Fitting an antibody to a charged patch on a nucleotidyl transferase domain

A surface that mixes positive and negative charges with a few nonpolar groups is awkward to bind. Its polar atoms are comfortable in water, so a binder must offer partners to those it covers while also matching the shape beneath. That is the problem at this site on a polymerase nucleotidyl transferase domain-containing protein from the TACK group of archaea.

The target sequence is: MSSQEIETIAKKLVDKFRLYGIVLFGSRARGDYKPWSDYDLLIVGDFQEPYLKRLDKVFEALKDTSLPVEPHPYTLGEALEMLKKGNPLIVAALSEGIELYITPEFELLKNTYMDLVKRGLKRTKISVIVPSEEQQ

The starting binder, an antibody Fv, is: VH: EVQLVQSGAEVKKPGSSVKVSCKASGYTFSKYDISWVRQAPGQGLEWMGEILPSLDLTYYAQKFQGRVTITADESTSTAYMELSSLRSEDTAVYYCARHGYPSPGTILYWGQGTLVTVSS VL: NFMLTQPHSVSESPGKTVTISCTRSSGPISLQSAQWYQQRPGSAPTTVIYRDDERLSGVPDRFSGSIDSSSNSASLTISGLKTEDEADYYCQSAEHSKRIVVFGGGTKLTVL

Predicted complex (target, then binder):
């Protein structure tokens, strides 16, 4: 049921934006959601606009959907920078998220995450502990 | 207007290499993937690989891995396909084709084709 | 990889409607999109349908595309068939996770 509705959302986004990945995270990904909980989507793509303009375009693309989507649209570079700084949204998506759409370009973000975990990146209930600075 | 203009027909001997060019115009070259597709006489379309010029990322069909090299020169808005160790079964028309935006893997615009004949 | 299966040939009379099928062997066709190309003898392919059902500019509205998720297939439908529609038709889809493109084997349309 929900997987078909989510596939439809992923299709609409892929048809409108050059995307590298879409990841469902938060309560819908963990399974501890309420019926009215948002669907938090990390959307990584080739965005040229400032963040608020991206949100406008994403909401327009999803205007006919029945699910309460909370979009988080970032460029690949922004997502990488946020990850290296331990941003909880990106870390949550990469640690617990359900991958709805993945490309080889998104693997760079996943590989960076896995390297940080090997070097000591940790989540707590209230924070992200980031390992010491990366060489080079 | 999107245009893809390919280099002229070539006759090659077995064991040699061929490099076909594809000059693009009418759009921002670096933004769109370009695929190479070939068609042997009387046969169907066969995808060889693609490049995204902005990231210099290439992807090849397994059949051609190790024999094909796809490159792009952003300064001339030109993509290239080089096929090495040619055999008679490589005789085909070779097309470059630009993908659509935003959906990757959606081929929209085709070059005119380049006949490569491999004969002894 | 996956395969796209098309009938080898189809035929129909002028003014009638023909449908060409394209079945994907694995992975859902719905997310990966389907494209359709027309190729006349001696010519490069030209795009008819992209993203399942979108006509490229200049393509007559008698050409339409569709997806059937239950059979994992795409279809090209040509209504009001004309003799100039006689050509080879190829479907195409992708596997975005591996960045690969696959064409169907092609369908020869004969207009009798």
């Amino acid at each position: 049921m929900s997987s078909q509705e989510i596939e439809t959302i992923a299709k609409k986004l892929v048809d409108k934006f050059r995307l590298y990945g879409i990841v469902l995270f938060g309560s819908r990904a963990r399974g501890d959601y309420k019926p009215w909980s948002d669907y938090d989507l990390l959307i990584v793509g080739d965005f040229q606009e400032p963040y608020l303009k991206r949100l406008d375009k994403v909401f327009e693309a999803l205007k006919d959907t029945s699910l309460p989507v909370e979009p988080h649209p970032y460029t690949l570079g922004e997502a990488l920078e946020m990850l290296k700084k331990g941003n909880p949204l990106i870390v949550a998506a990469l640690s617990e998220g359900i991958e709805l759409y993945i490309t080889p370009e998104f693997e760079l973000l996943k590989n960076t995450y896995m390297d940080l975990v090997k070097r000591g990146l940790k989540r707590t209930k209230i924070s992200v502990i980031v390992p010491s600075e990366e060489q080079q | 207007e999107v245009q893809l203009v390919q280099s002229g027909a070539e006759v090659k001997k077995p064991g040699s290499s061929v490099k076909v060019s594809c000059k693009a115009s009418g759009y921002t070259f670096s933004k769109y993937d370009i695929s190479w597709v070939r068609q042997a006489p009387g046969q169907g379309l066969e995808w060889m690989g693609e490049i995204l010029p902005s990231l210099d990322l290439t992807y090849y069909a397994q059949k051609f891995q190790g024999r094909v090299t796809i490159t792009a020169d952003e300064s001339t808005s030109t993509a290239y396909m080089e096929l090495s160790s040619l055999r008679s079964e490589d005789t085909a028309v070779y097309y470059c084709a630009r993908h659509g935006y935003p959906s990757p893997g959606t081929i929209l615009y085709w070059g005119q084709g380049t006949l490569v004949t491999v004969s002894s | 990889n996956f395969m796209l299966t098309q009938p080898h040939s189809v035929s129909e009379s002028p003014g009638k409607t023909v449908t060409i099928s394209c079945t994907r062997s694995s992975g859902p066709i719905s997310l990966q999109s389907a494209q359709w190309y027309q190729q006349r003898p001696g010519s490069a392919p030209t795009t008819v349908i992209y993203r399942d059902d979108e006509r490229l500019s200049g393509v007559p509205d008698r050409f339409s595309g569709s997806i059937d998720s239950s059979s994992n297939s795409a279809s090209l439908t040509i209504s009001g068939l004309k003799t100039e529609d006689e050509a080879d038709y190829y479907c195409q889809s992708a596997e975005h996770s591996k960045r690969i493109v696959v064409f169907g084997g092609g369908t020869k349309l004969t207009v009798l």

Binder residues carry H: or L: for the heavy or light chain, and target residues have no prefix. Numbering is sequential along each chain. All structures and binding effects described here are computed, with nothing measured in a lab. Each candidate makes one substitution in the best design so far, called the reference.

The first candidate is L:S97Y, in the third light-chain loop, where serine only grazes I102, T103 and P104. The result is a large predicted loss. No reliable bound arrangement emerges, so the cause is uncertain, but there may be too little room for an aromatic ring.

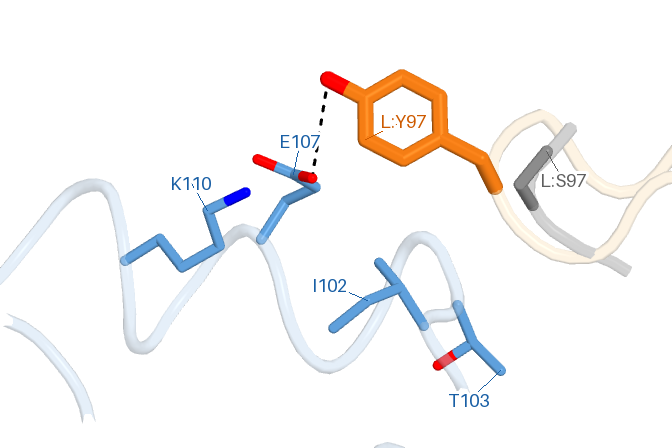
L:S97Y near I102 and T103, with the old side chain in gray, the new one in orange and target residues in blue. These views use one predicted model apiece and draw its polar contacts as dashes; the text counts only contacts that most of the models share.

Next door, L:H96S replaces a histidine that rests against Y101 and hydrogen-bonds to it. This candidate is superior by the score and becomes the reference. Serine still contacts Y101 and now bonds to the I102 backbone. L:S97 settles against I102 and L:R51 gains a salt bridge to D15, although H:Y101 leaves R18 and L:S30 loses its bond to K11. The smaller residue probably lets the loop approach the target strand more closely.

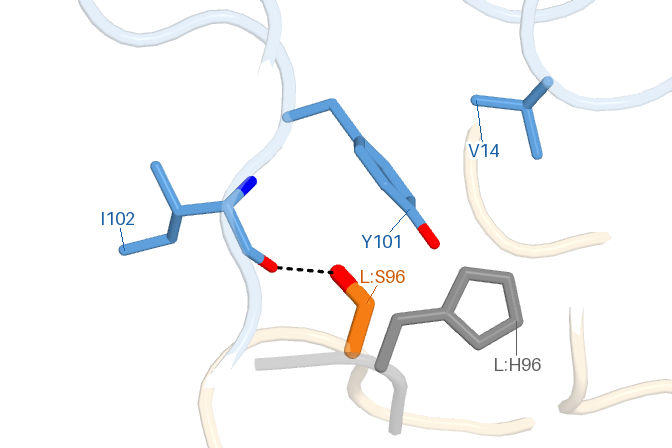
L:H96S with V14, Y101 and I102.

L:S97 now lies against I102, and their backbones share a hydrogen bond. L:S97D puts a negative charge there. It is predicted to be very harmful, and the complex cannot be modelled with confidence. A carboxylate may be costly to strip of water so close to the strand.

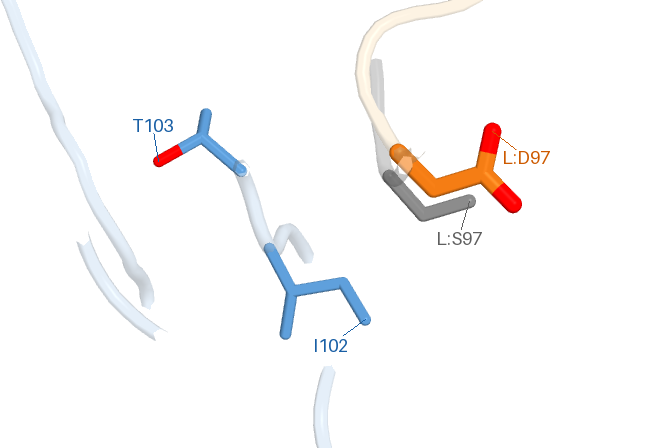
L:S97D beside I102 and T103.

In the third heavy-chain loop, H:P102R replaces a proline nestled against D15, K16, F17 and R18. The candidate is far inferior by the score. It has no dependable pose to inspect, but a long, flexible arginine plausibly fits badly where a compact ring sits.

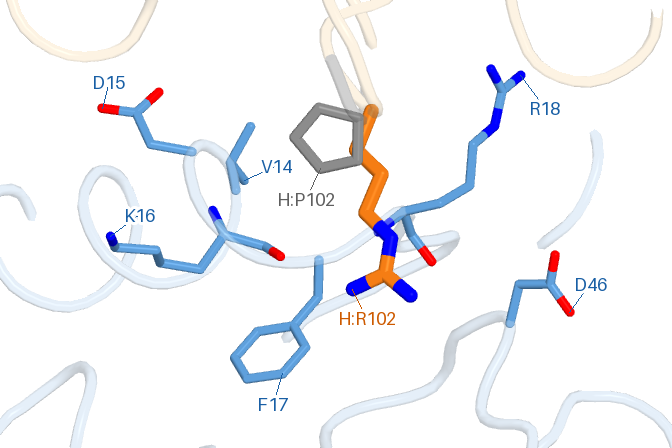
H:P102R laid onto the reference pose, near D15, K16, F17 and R18.

H:S103R changes the following residue, a serine that hydrogen-bonds to the backbones of V14 and F17. This brings a predicted gain and is carried forward. Arginine trades those bonds for packing against V14 and a salt bridge to D15, while L:R51 shifts from its own bridge to the D15 backbone. K11 regains its bond to L:S30 and loses one to L:S33. The new contacts apparently outweigh having arginine near the positive K11.

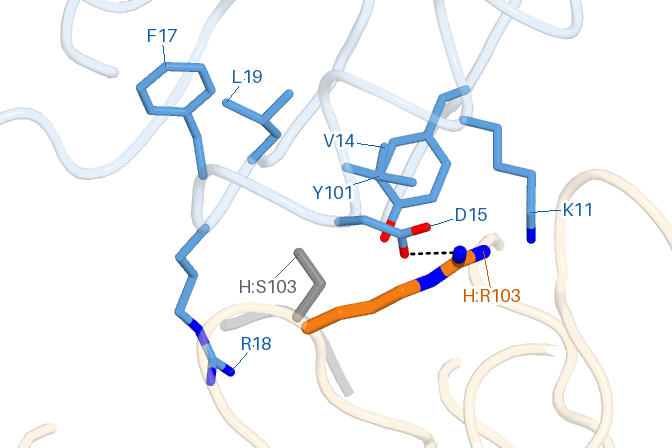
H:S103R among K11, V14, D15 and F17.

H:P102Q puts a neutral amide in place of the proline spanning D15 to R18. A large predicted loss follows. Glutamine touches D15, K16 and F17 but misses R18, and L:S30 loses a hydrogen bond to E7. New contacts from H:Y101 to R18 and D46 do not compensate, suggesting that proline's shape or stiffness matters.

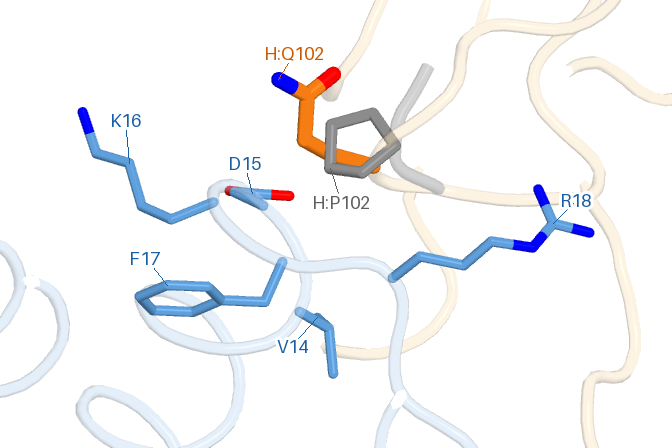
H:P102Q against the stretch from V14 to R18.

In the first light-chain loop, L:P28S replaces a proline that hardly reaches E7. The substitution is predicted to be helpful and joins the reference. Serine hydrogen-bonds to E7, while L:S30 gives up its bond to that residue and H:L57 parts from E105. Position 28 may be the better place from which to offer the glutamate a hydroxyl.

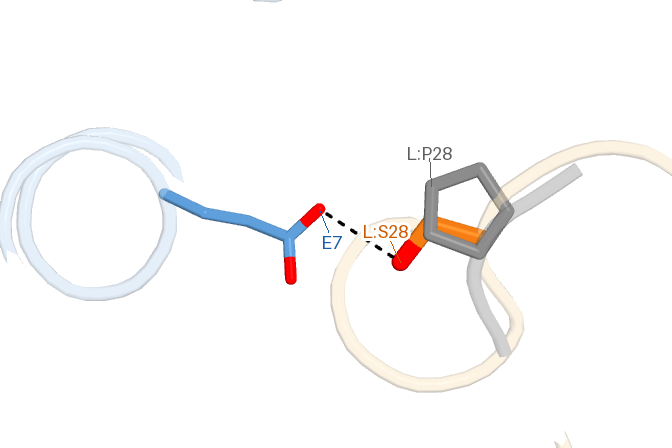
L:P28S next to E7.

L:S96T adds a methyl group to the serine that contacts Y101 and bonds to the I102 backbone. This candidate is inferior by the score. Both interactions survive, and the heavy chain even adds packing on E105 and R18, so the contacts do not explain the result. Branching may subtly strain the loop.

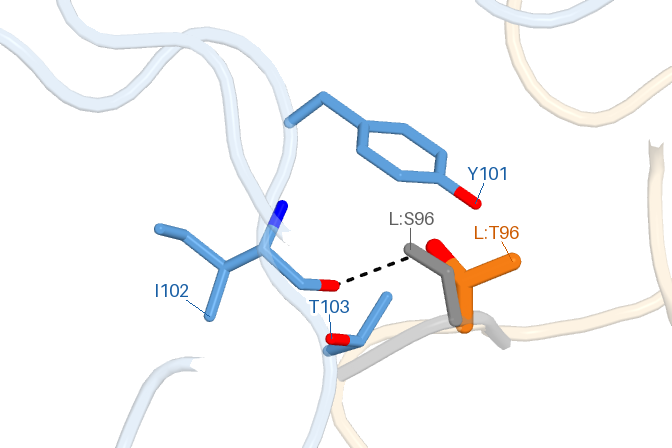
L:S96T with Y101, I102 and T103.

H:P104T swaps a proline lying against R18 for a small polar residue. The predicted loss is large, and no convincing bound pose remains. Threonine may be a poor replacement for the nonpolar surface that proline presents to R18.

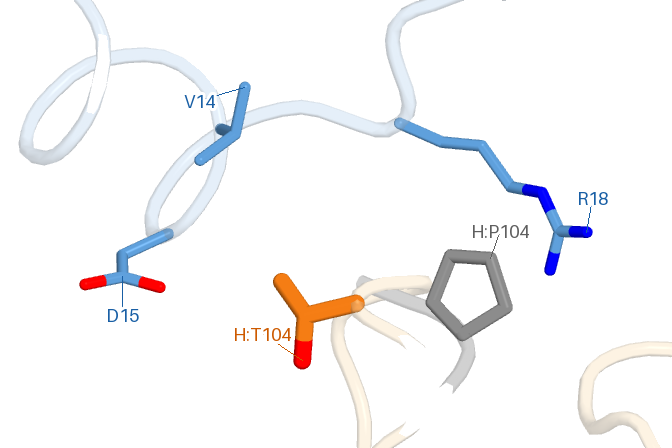
H:P104T laid onto the reference pose, with V14, D15 and R18.

With L:S97V, the serine that touches I102 and pairs with its backbone becomes branched and nonpolar. The change is predicted to be harmful, though less so than tyrosine or aspartate. The backbone bond persists, but the packing on I102 goes. All three results suggest a snug position suited to a small, uncharged side chain.

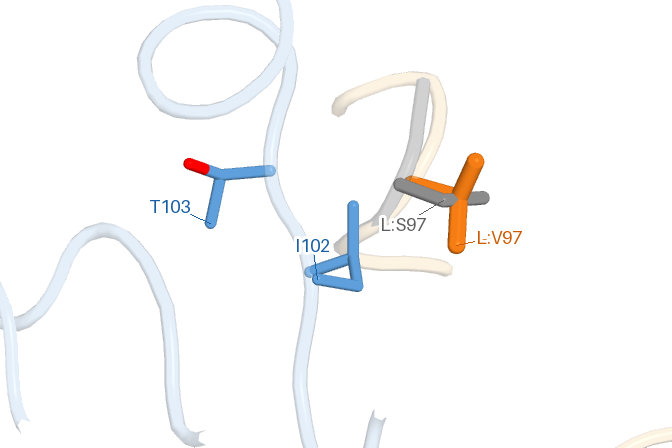
L:S97V beside I102 and T103.

H:P104L exchanges the proline against R18 for leucine. It is predicted to be harmless but no improvement, so the reference stands. Leucine keeps the R18 contact, and H:Y101 and the H:P102 backbone also engage R18, while H:P102 slips off D15. Set beside threonine, this suggests that nonpolar contact matters more here than the ring itself.

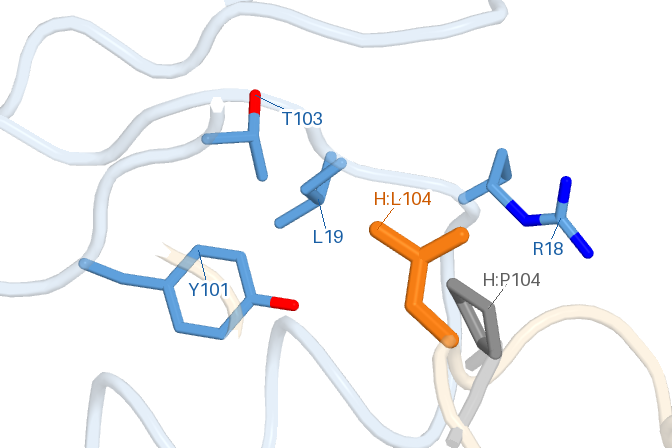
H:P104L with the target's R18, L19, Y101 and T103.

H:P102S places a small hydroxyl side chain where proline covers D15 through R18. The outcome is a predicted loss, milder than with arginine or glutamine. Serine bonds to the D15 backbone and touches K16 and F17, but neither it nor H:P104 rests on R18, although H:Y101 moves in. Small size seems to limit the damage without reproducing proline's fit.

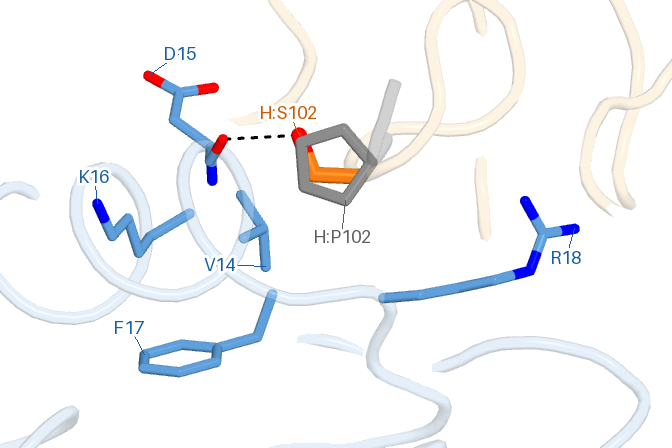
H:P102S near D15, K16, F17 and R18.

L:S33G removes a side chain that now only brushes K11. The candidate is level with the reference by the score and is not kept. Glycine is just as marginal a partner for K11, so the hydroxyl probably contributes little in this setting.

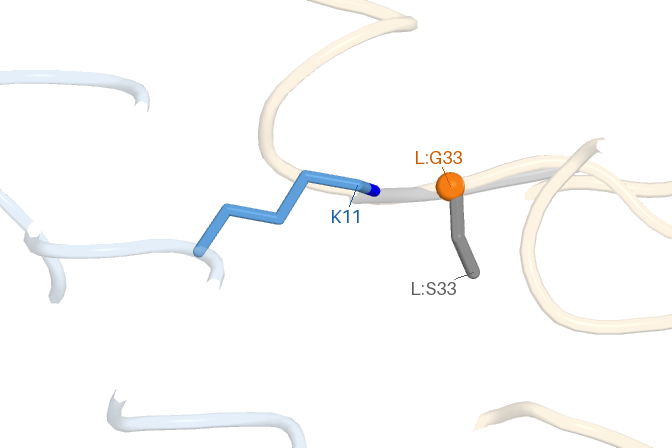
L:S33G next to K11.

In the second heavy-chain loop, H:L52P replaces a leucine that leans on R18. There is no clear predicted gain or loss, and leucine stays. Proline makes no lasting target contact, while the H:P102 backbone gains a hydrogen bond to R18. Either the leucine contact is minor or the new bond offsets its removal.

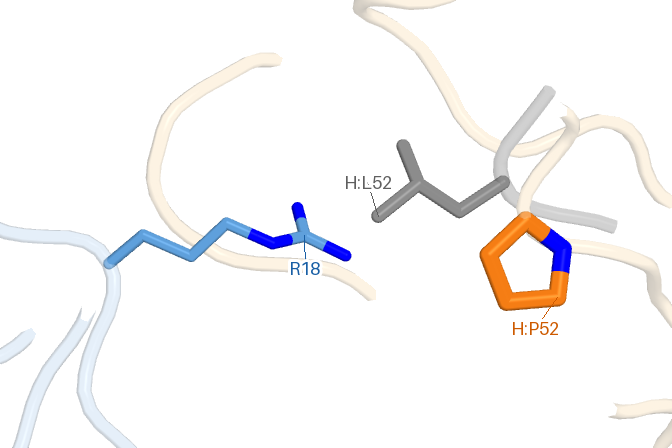
H:L52P near R18.

The best design overall is H:S103R/L:P28S/L:H96S, which is far superior to the start by the score and has a confidently predicted interface.

Its sequence is: VH: EVQLVQSGAEVKKPGSSVKVSCKASGYTFSKYDISWVRQAPGQGLEWMGEILPSLDLTYYAQKFQGRVTITADESTSTAYMELSSLRSEDTAVYYCARHGYPRPGTILYWGQGTLVTVSS VL: NFMLTQPHSVSESPGKTVTISCTRSSGSISLQSAQWYQQRPGSAPTTVIYRDDERLSGVPDRFSGSIDSSSNSASLTISGLKTEDEADYYCQSAESSKRIVVFGGGTKLTVL

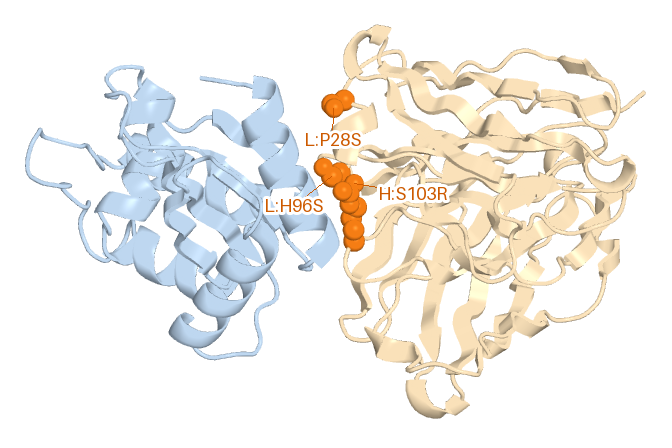
The whole final complex, with the target in pale blue, the binder in pale orange and the side chains of H:S103R/L:P28S/L:H96S as orange spheres.

For this target, the predictions favor close-fitting loops backed by complementary charges. Along the strand at Y101 and I102, they prefer serine at both L:96 and L:97, where the binder hydrogen-bonds to the target backbone. Around R18, they favor proline at H:102 and a nonpolar residue, proline or leucine, at H:104. On the helix, arginine at H:103 suits V14 and D15, and a hydroxyl at L:28 suits E7.

The modelled interface also includes salt bridges from H:D33 to R18, L:D52 to K11 and L:R99 to E105, plus packing by L:L31 and H:Y59, though no candidate tests these. L:33 and H:52 appear more forgiving. The predictions argue against bulk, branching or negative charge at L:97, histidine or threonine at L:96, and polar replacements for the prolines at H:102 and H:104.